Designing a nanobody against a Burkholderiales ATPase

The target is an ATPase with chaperone activity from Burkholderiales, possibly just one domain of the protein. The site is mostly helical, with acidic side chains beside a hydrophobic patch and a short loop.

Target sequence: MSDEYQIHVPPSFYALYTDARQRLTVPLAELRQRSELCEDLAQHLSERAAAQHFGTGASTGSVLADCLRGLQAGPVVTPAEAVWVVHRLAELLGWPFLEPDDGQASAGD

Starting nanobody: DVQLVESGGGLVQPGGSLRLSCAASESLSSIRVLAWYRQGPGEQRELVAVITNSGITAYADSVKGRFTISRDNAKNMVYLLMSNLRPEDTAVYYCNRIFAEPWGQGTQVTVSS

Co-folded model of the target and the binder:
């Protein structure tokens, strides 16, 4: 049975949908669907990002920033999910993530 | 490059339905996320719907509940079933891998009373 595998959601993705008291803000089934969508987006974008970086010489930071802007401009994911997707695709590629290089002063928050 | 060709557009009355088709030149199973976009007169191209290779879908709020994206990997086809069409749905519709270039010719949908 694959039911256990289908309900596994990364802790970092869970965190997007928990309130200050660590309670889910959406039904579990919705959380799982969002997690699968975002993982599939990250996998897809990792292939495109690698092609862009190696094919055009664009820096990893520039490529990740473009991916983030594209995700945030569209209606498919929330802003928090978009950041998660870019973190995940950077992880898949072994690239450094551009935060806080995006001008934010927070470190370790 | 995978070629994606759109078809099925036309003139339809408000409240009507159309099914757009997107034919792929290669196996769809190699494409993780497919999308329909649209561009209305004088508008920027906007993402309308996406479907993953596992079948998870997402939609723009403006079409949610009215449009359904689907894929048939056996036929190498992606579809957009549009129901309860409105004049504001008038646009050229494009099928592509999400965030990819280049764009095809698209298929014109005109909703006019």
């Amino acid at each position: 049975m694959s039911d256990e595998y289908q309900i596994h959601v990364p802790p970092s993705f869970y965190a997007l949908y928990t309130d200050a008291r660590q309670r889910l803000t959406v039904p579990l089934a919705e959380l799982r669907q969002r997690s699968e969508l975002c993982e599939d987006l990250a996998q897809h974008l990792s292939e495109r990002a690698a092609a862009q970086h190696f094919g055009t010489g664009a820096s990893t930071g520039s490529v990740l920033a473009d991916c983030l802007r594209g995700l945030q401009a569209g209606p498919v994911v929330t802003p928090a999910e978009a950041v998660w997707v870019v973190h995940r695709l950077a992880e898949l590629l072994g690239w450094p993530f551009l935060e806080p290089d995006d001008g934010q002063a927070s470190a370790g928050d | 490059d995978v070629q994606l060709v759109e078809s099925g557009g036309g003139l339809v009355q408000p409240g009507g339905s159309l099914r757009l088709s997107c034919a792929a030149s290669e196996s769809l199973s190699s494409i993780r996320v497919l999308a329909w976009y649209r561009q209305g007169p004088g508008e920027q191209r906007e993402l309308v719907a996406v479907i993953t290779n596992s079948g998870i879908t997402a939609y723009a709020d403006s079409v949610k509940g009215r449009f359904t994206i689907s894929r048939d990997n056996a036929k190498n086809m992606v579809y957009l079933l549009m129901s309860n069409l409105r004049p504001e749905d008038t646009a050229v519709y494009y099928c592509n891998r999400i965030f990819a270039e280049p764009w095809g010719q698209g298929t014109q949908v005109t909703v006019s009373s």

Every structure and outcome here is predicted, and none rests on a binding measurement. Numbering runs sequentially along each chain, without an antibody scheme. Mutations are always in the nanobody, and each mutant is built on and compared with the best design so far, called the reference.

Initially, the nanobody's CDR1 lies against target His44, CDR2 meets target Glu36, Leu37 and Asp40, and CDR3 covers target Leu41, Leu45 and Leu71. The framework touches the target loop at Pro75 and Val76.

Arg97Ala+Phe99His ranks worse. In the reference, Arg97 only grazes target His44, while Phe99 rests on target Leu45, Gly70 and Leu71. Polar histidine may suit that greasy surface poorly, but the mutant has no reliable pose, and the two mutations cannot be separated.

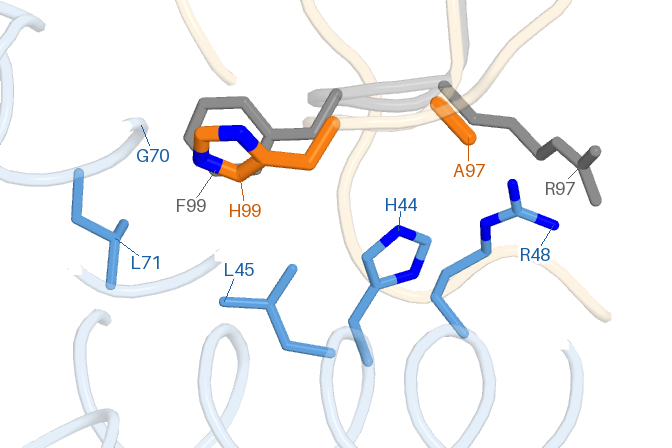
Phe99His and Arg97Ala near target His44, Leu45 and Leu71, with old side chains gray, new ones orange and target residues blue. Only one of the repeated predictions is pictured each time, with dashes for its possible hydrogen bonds; the description keeps to bonds found in a majority of the models.

Arg32Asn+Val50Leu has a strongly negative predicted effect. Arg32 normally lies along target Gln43 and His44 and forms a salt bridge with Glu47, while Val50 touches target Val76. Asparagine gives up the charge and leucine needs more room. Either could matter, as the model cannot place this mutant with confidence.

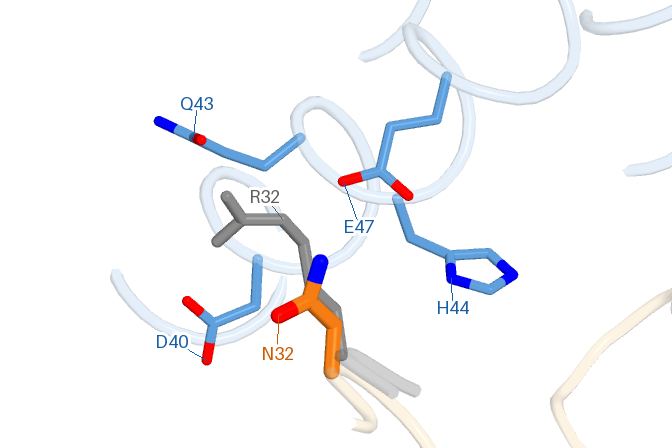
Arg32Asn with target Gln43, His44 and Glu47.

Ser54Arg+Phe99Met ranks far better and becomes the reference. Ser54 offered a hydrogen bond to target Asp40. Arginine makes a salt bridge there, lies against target Glu36 and hydrogen-bonds to its backbone, a natural match for an acidic surface. Flexible Met99 keeps the contacts with target Leu45, Gly70 and Leu71 and also reaches Cys67. Nanobody Val33 gains a backbone hydrogen bond to target His44 as well. This mutant alone cannot apportion the credit.

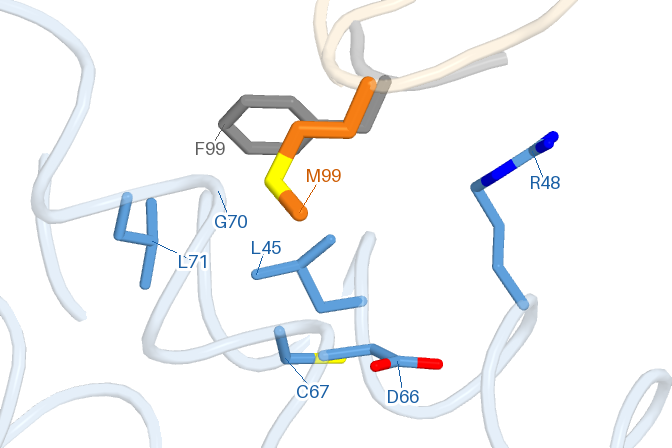
Phe99Met with target Leu45, Cys67, Gly70 and Leu71.

With Arg32Gln+Arg54Tyr, the design ranks far worse, and no dependable pose emerges. Both replacements are neutral, so neither can form the old salt bridges, from position 32 to target Glu47 and from 54 to target Asp40. Losing charge complementarity is a plausible cause, though each mutation's share is unknown.

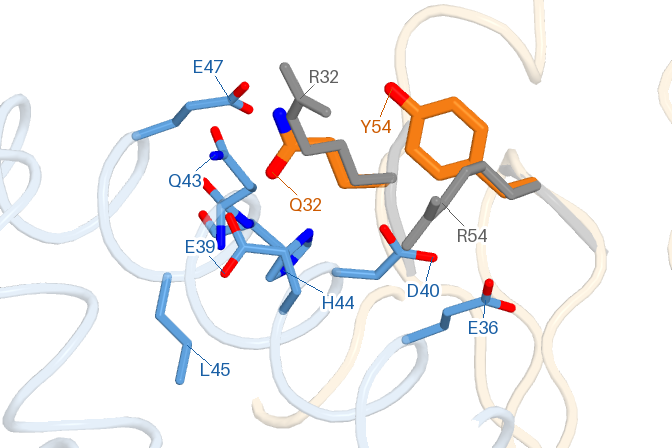
Arg32Gln and Arg54Tyr, laid onto the reference pose, with target Glu36, Asp40 and Glu47.

For Ala58Asp+Ile98Trp the predicted effect is positive, and both mutations are carried forward. Asp58 still touches target Leu37, as alanine did, and adds a salt bridge to target Arg34. Trp98 retains isoleucine's contacts with target Leu41 and His44, including the backbone hydrogen bond to His44, and extends to Leu45 and Leu71. The new charge pair, the wider hydrophobic coverage or both could explain the gain.

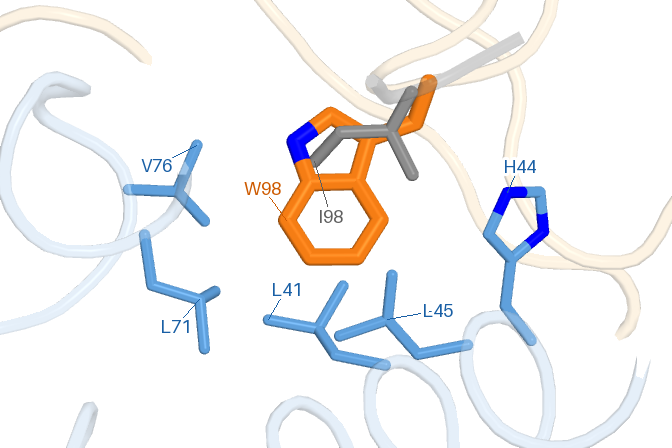
Ile98Trp with target Leu41, His44, Leu45 and Leu71.

Thr57Val ranks about the same, so the reference stays. Thr57 has a backbone hydrogen bond with target Gln33, whereas the similarly shaped valine only brushes that residue. Nanobody Leu47 also loses its contact with target Val76. Neither interaction appears decisive.

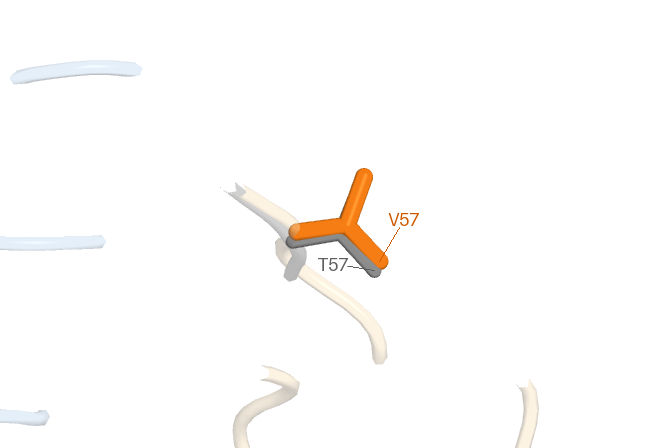
Thr57Val, with no target residue close enough to be drawn.

Arg32Asn+Asn53Ile also leaves the ranking essentially unchanged and is not kept. Asn32 still lies against target Gln43 and His44, without the salt bridge to Glu47. Asn53 only skimmed target Asp40, and Ile53 makes no lasting contact. The Glu47 bridge therefore looks dispensable here. That casts suspicion on Val50Leu in the earlier pair, although the reference has changed since then.

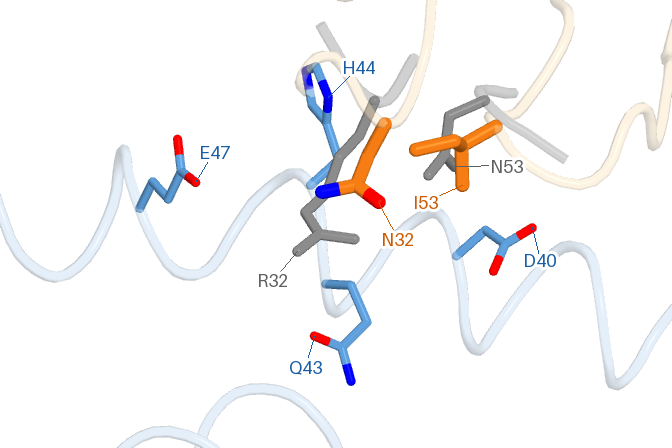
Arg32Asn and Asn53Ile with target Asp40, Gln43, His44 and Glu47.

Val33His ranks far worse. Val33 sits against target Leu41 and His44, with a backbone hydrogen bond to the latter. A larger, more polar ring probably does not fit this close to the helix, though the mutant's pose is too uncertain to show a clash.

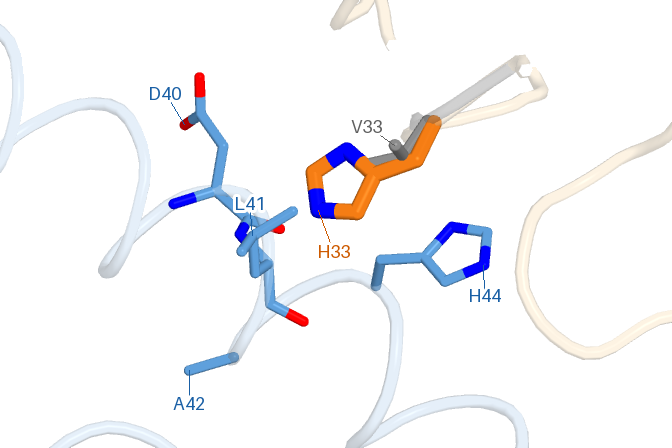
Val33His, laid onto the reference pose, with target Leu41 and His44.

The predicted effect of Arg54Gly is strongly negative. The salt bridge to target Asp40 and the packing and hydrogen bond at Glu36 all disappear, and glycine offers no stable contact in their place. It may also loosen CDR2. As a single mutation, this shows how much the prediction depends on residue 54.

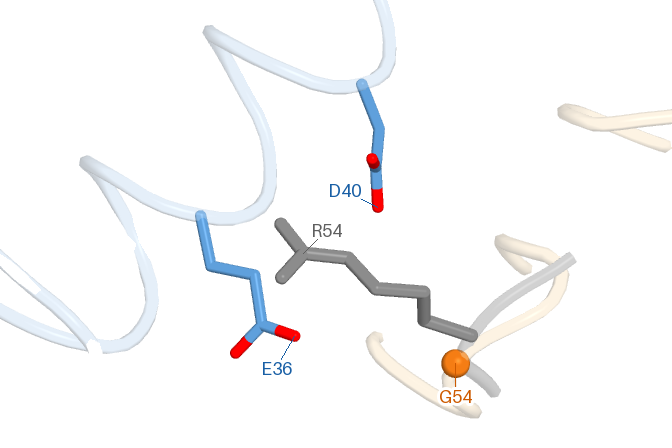
Arg54Gly with target Glu36 and Asp40.

Arg54Lys ranks worse, though by less than glycine. Lysine keeps a salt bridge to target Asp40 but loses both interactions with Glu36. Positive charge seems to do only part of the job, with arginine's broad guanidinium group able to engage both target residues at once.

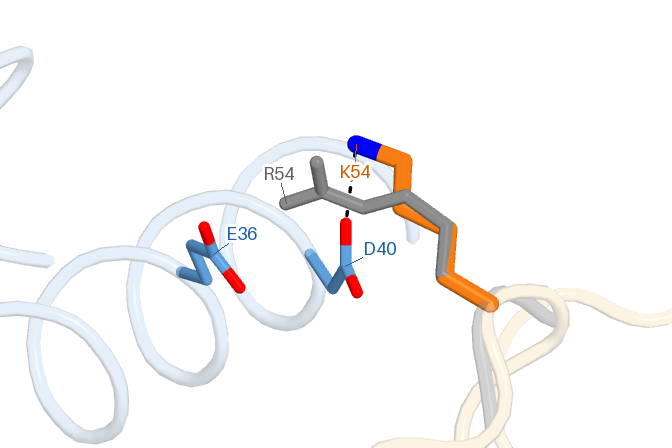
Arg54Lys with target Glu36 and Asp40.

Trp98Phe ranks better and becomes the reference. Phenylalanine keeps target Leu41, His44 and Leu71, along with the backbone hydrogen bond to His44, but no longer touches Leu45. The contacts do not explain the gain. Perhaps the smaller ring settles more comfortably among the leucines.

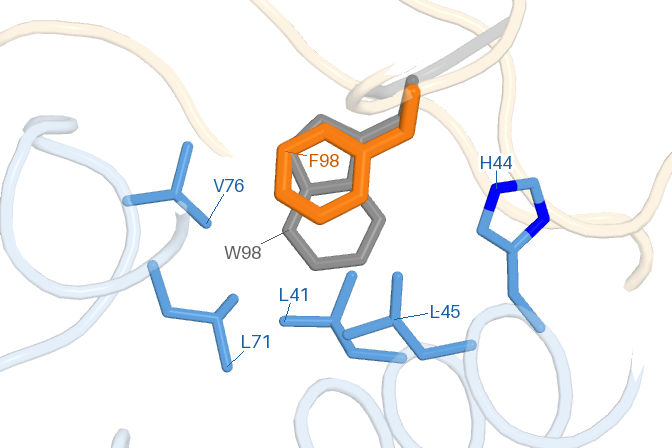
Trp98Phe with target Leu41, His44, Leu45 and Leu71.

Ser30Gln+Met99Thr has a negative predicted effect. Neither residue at position 30 holds a contact with the target. Met99 spans target Leu45, Cys67, Gly70 and Leu71 and has a backbone hydrogen bond with Arg48, whereas short, branched threonine hardly reaches Leu45 and Arg48. Position 99 is the likelier cause, although it is not isolated here.

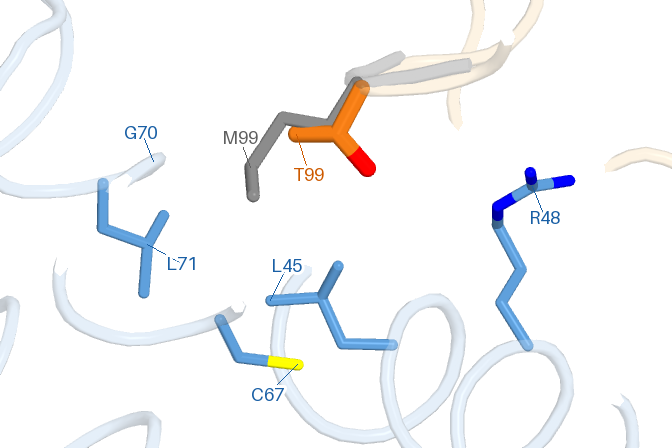
Met99Thr with target Leu45, Arg48, Cys67, Gly70 and Leu71.

Arg54Ser+Met99Phe, which restores two starting residues, ranks far worse. Ser54 makes only a hydrogen bond to target Asp40, giving up the salt bridge and Glu36. Phe99 still covers target Leu45, Cys67 and Gly70 and leans on Arg48, but misses Leu71. Nanobody Asp58 also loses its packing against target Leu37. Given the glycine and lysine results, losing arginine probably explains much of the drop, so methionine's advantage over phenylalanine remains unproven.

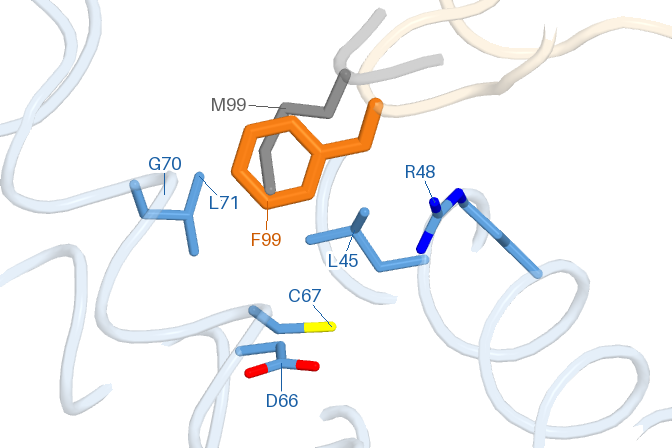
Met99Phe with target Leu45, Arg48, Cys67, Gly70 and Leu71.

With Thr52Glu, the predicted effect is strongly negative. Thr52 nestles against target Asp40 and hydrogen-bonds to it. The mutant has no trustworthy pose, but glutamate would bring extra length and a negative charge right beside that aspartate, so repulsion and crowding are both plausible.

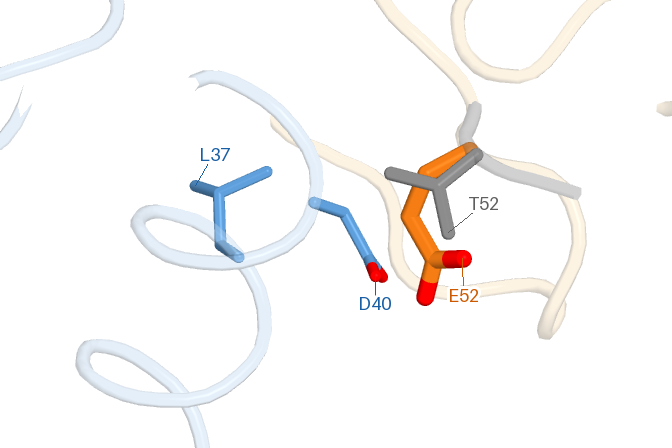
Thr52Glu with target Leu37 and Asp40.

Asp58Trp+Phe98Val ranks about level with the reference and is not adopted. Asp58 pairs with target Arg34 and touches Leu37 and Val76, while Trp58 lies on Pro75 and Val76 instead. Val98 keeps the backbone hydrogen bond to target His44 but none of phenylalanine's packing. Nanobody Val50 and Ala60 lose their contacts with target Val76 and Pro75, respectively. Tryptophan's coverage of the loop may offset these losses, but the contacts give no clear explanation for the tie.

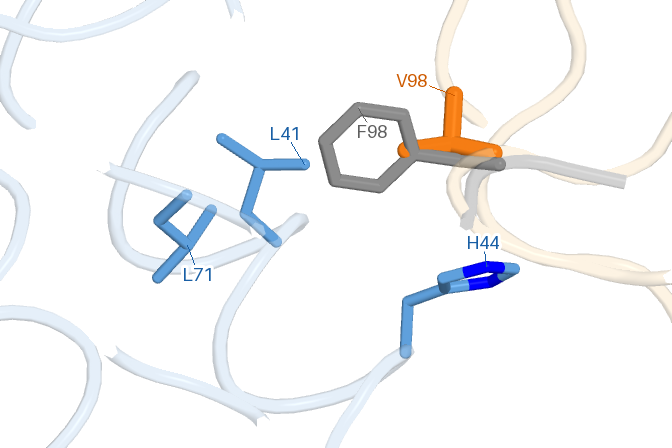
Phe98Val with target Leu41, His44 and Leu71.

Met99Asn ranks worse. Asparagine touches only target Leu45, giving up Cys67, Gly70, Leu71 and the backbone hydrogen bond with Arg48. This single mutation agrees with the threonine result and suggests that a short, polar side chain cannot cover this hydrophobic surface.

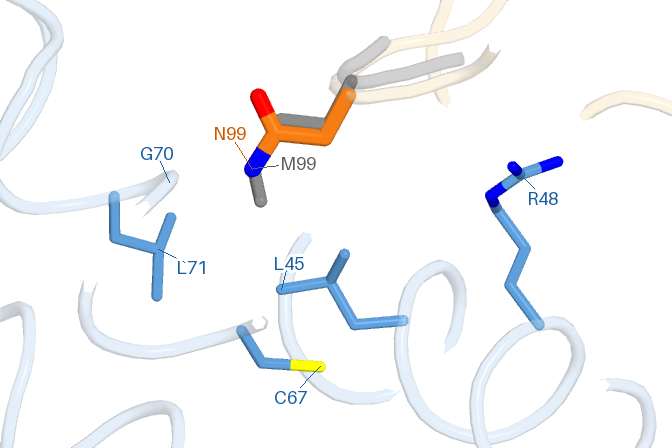
Met99Asn with target Leu45, Arg48, Cys67, Gly70 and Leu71.

The best design overall carries Ser54Arg+Ala58Asp+Ile98Phe+Phe99Met. It ranks far better than the start, and its interface is predicted with confidence.

Final nanobody: DVQLVESGGGLVQPGGSLRLSCAASESLSSIRVLAWYRQGPGEQRELVAVITNRGITDYADSVKGRFTISRDNAKNMVYLLMSNLRPEDTAVYYCNRFMAEPWGQGTQVTVSS

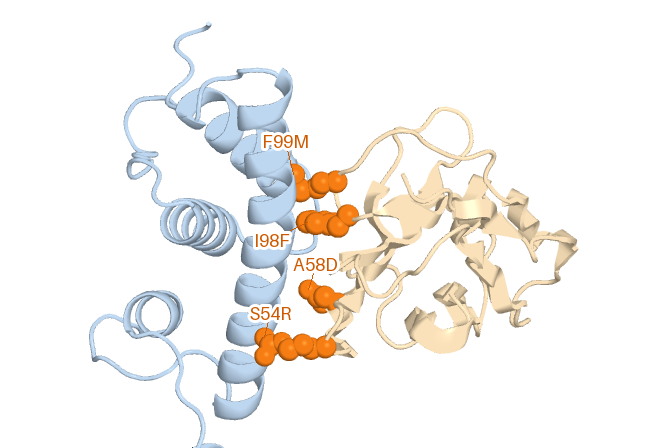
The whole final complex, with the target pale blue, the nanobody pale orange and side chains that differ from the start as orange spheres.

For this target, the predictions favor a nanobody that meets the acidic patch with CDR2 and covers the leucines with CDR3. The clearest preference is arginine at 54, engaging target Glu36 and Asp40, with lysine only a partial substitute. Beside it, threonine at 52 supplies a small, neutral hydrogen-bonding partner for target Asp40, and compact valine at 33 suits target Leu41 and His44. In CDR3, the predictions favor phenylalanine over tryptophan at 98, and a sizeable hydrophobic residue such as methionine at 99, against target Leu45, Cys67, Gly70 and Leu71.

Aspartate at 58 complements target Arg34, but its contribution is never isolated, and positions 32, 53 and 57 appear more tolerant. The predictions argue against glutamate at 52, histidine at 33, giving up arginine at 54, short polar residues at 99 and, less certainly, leucine at 50.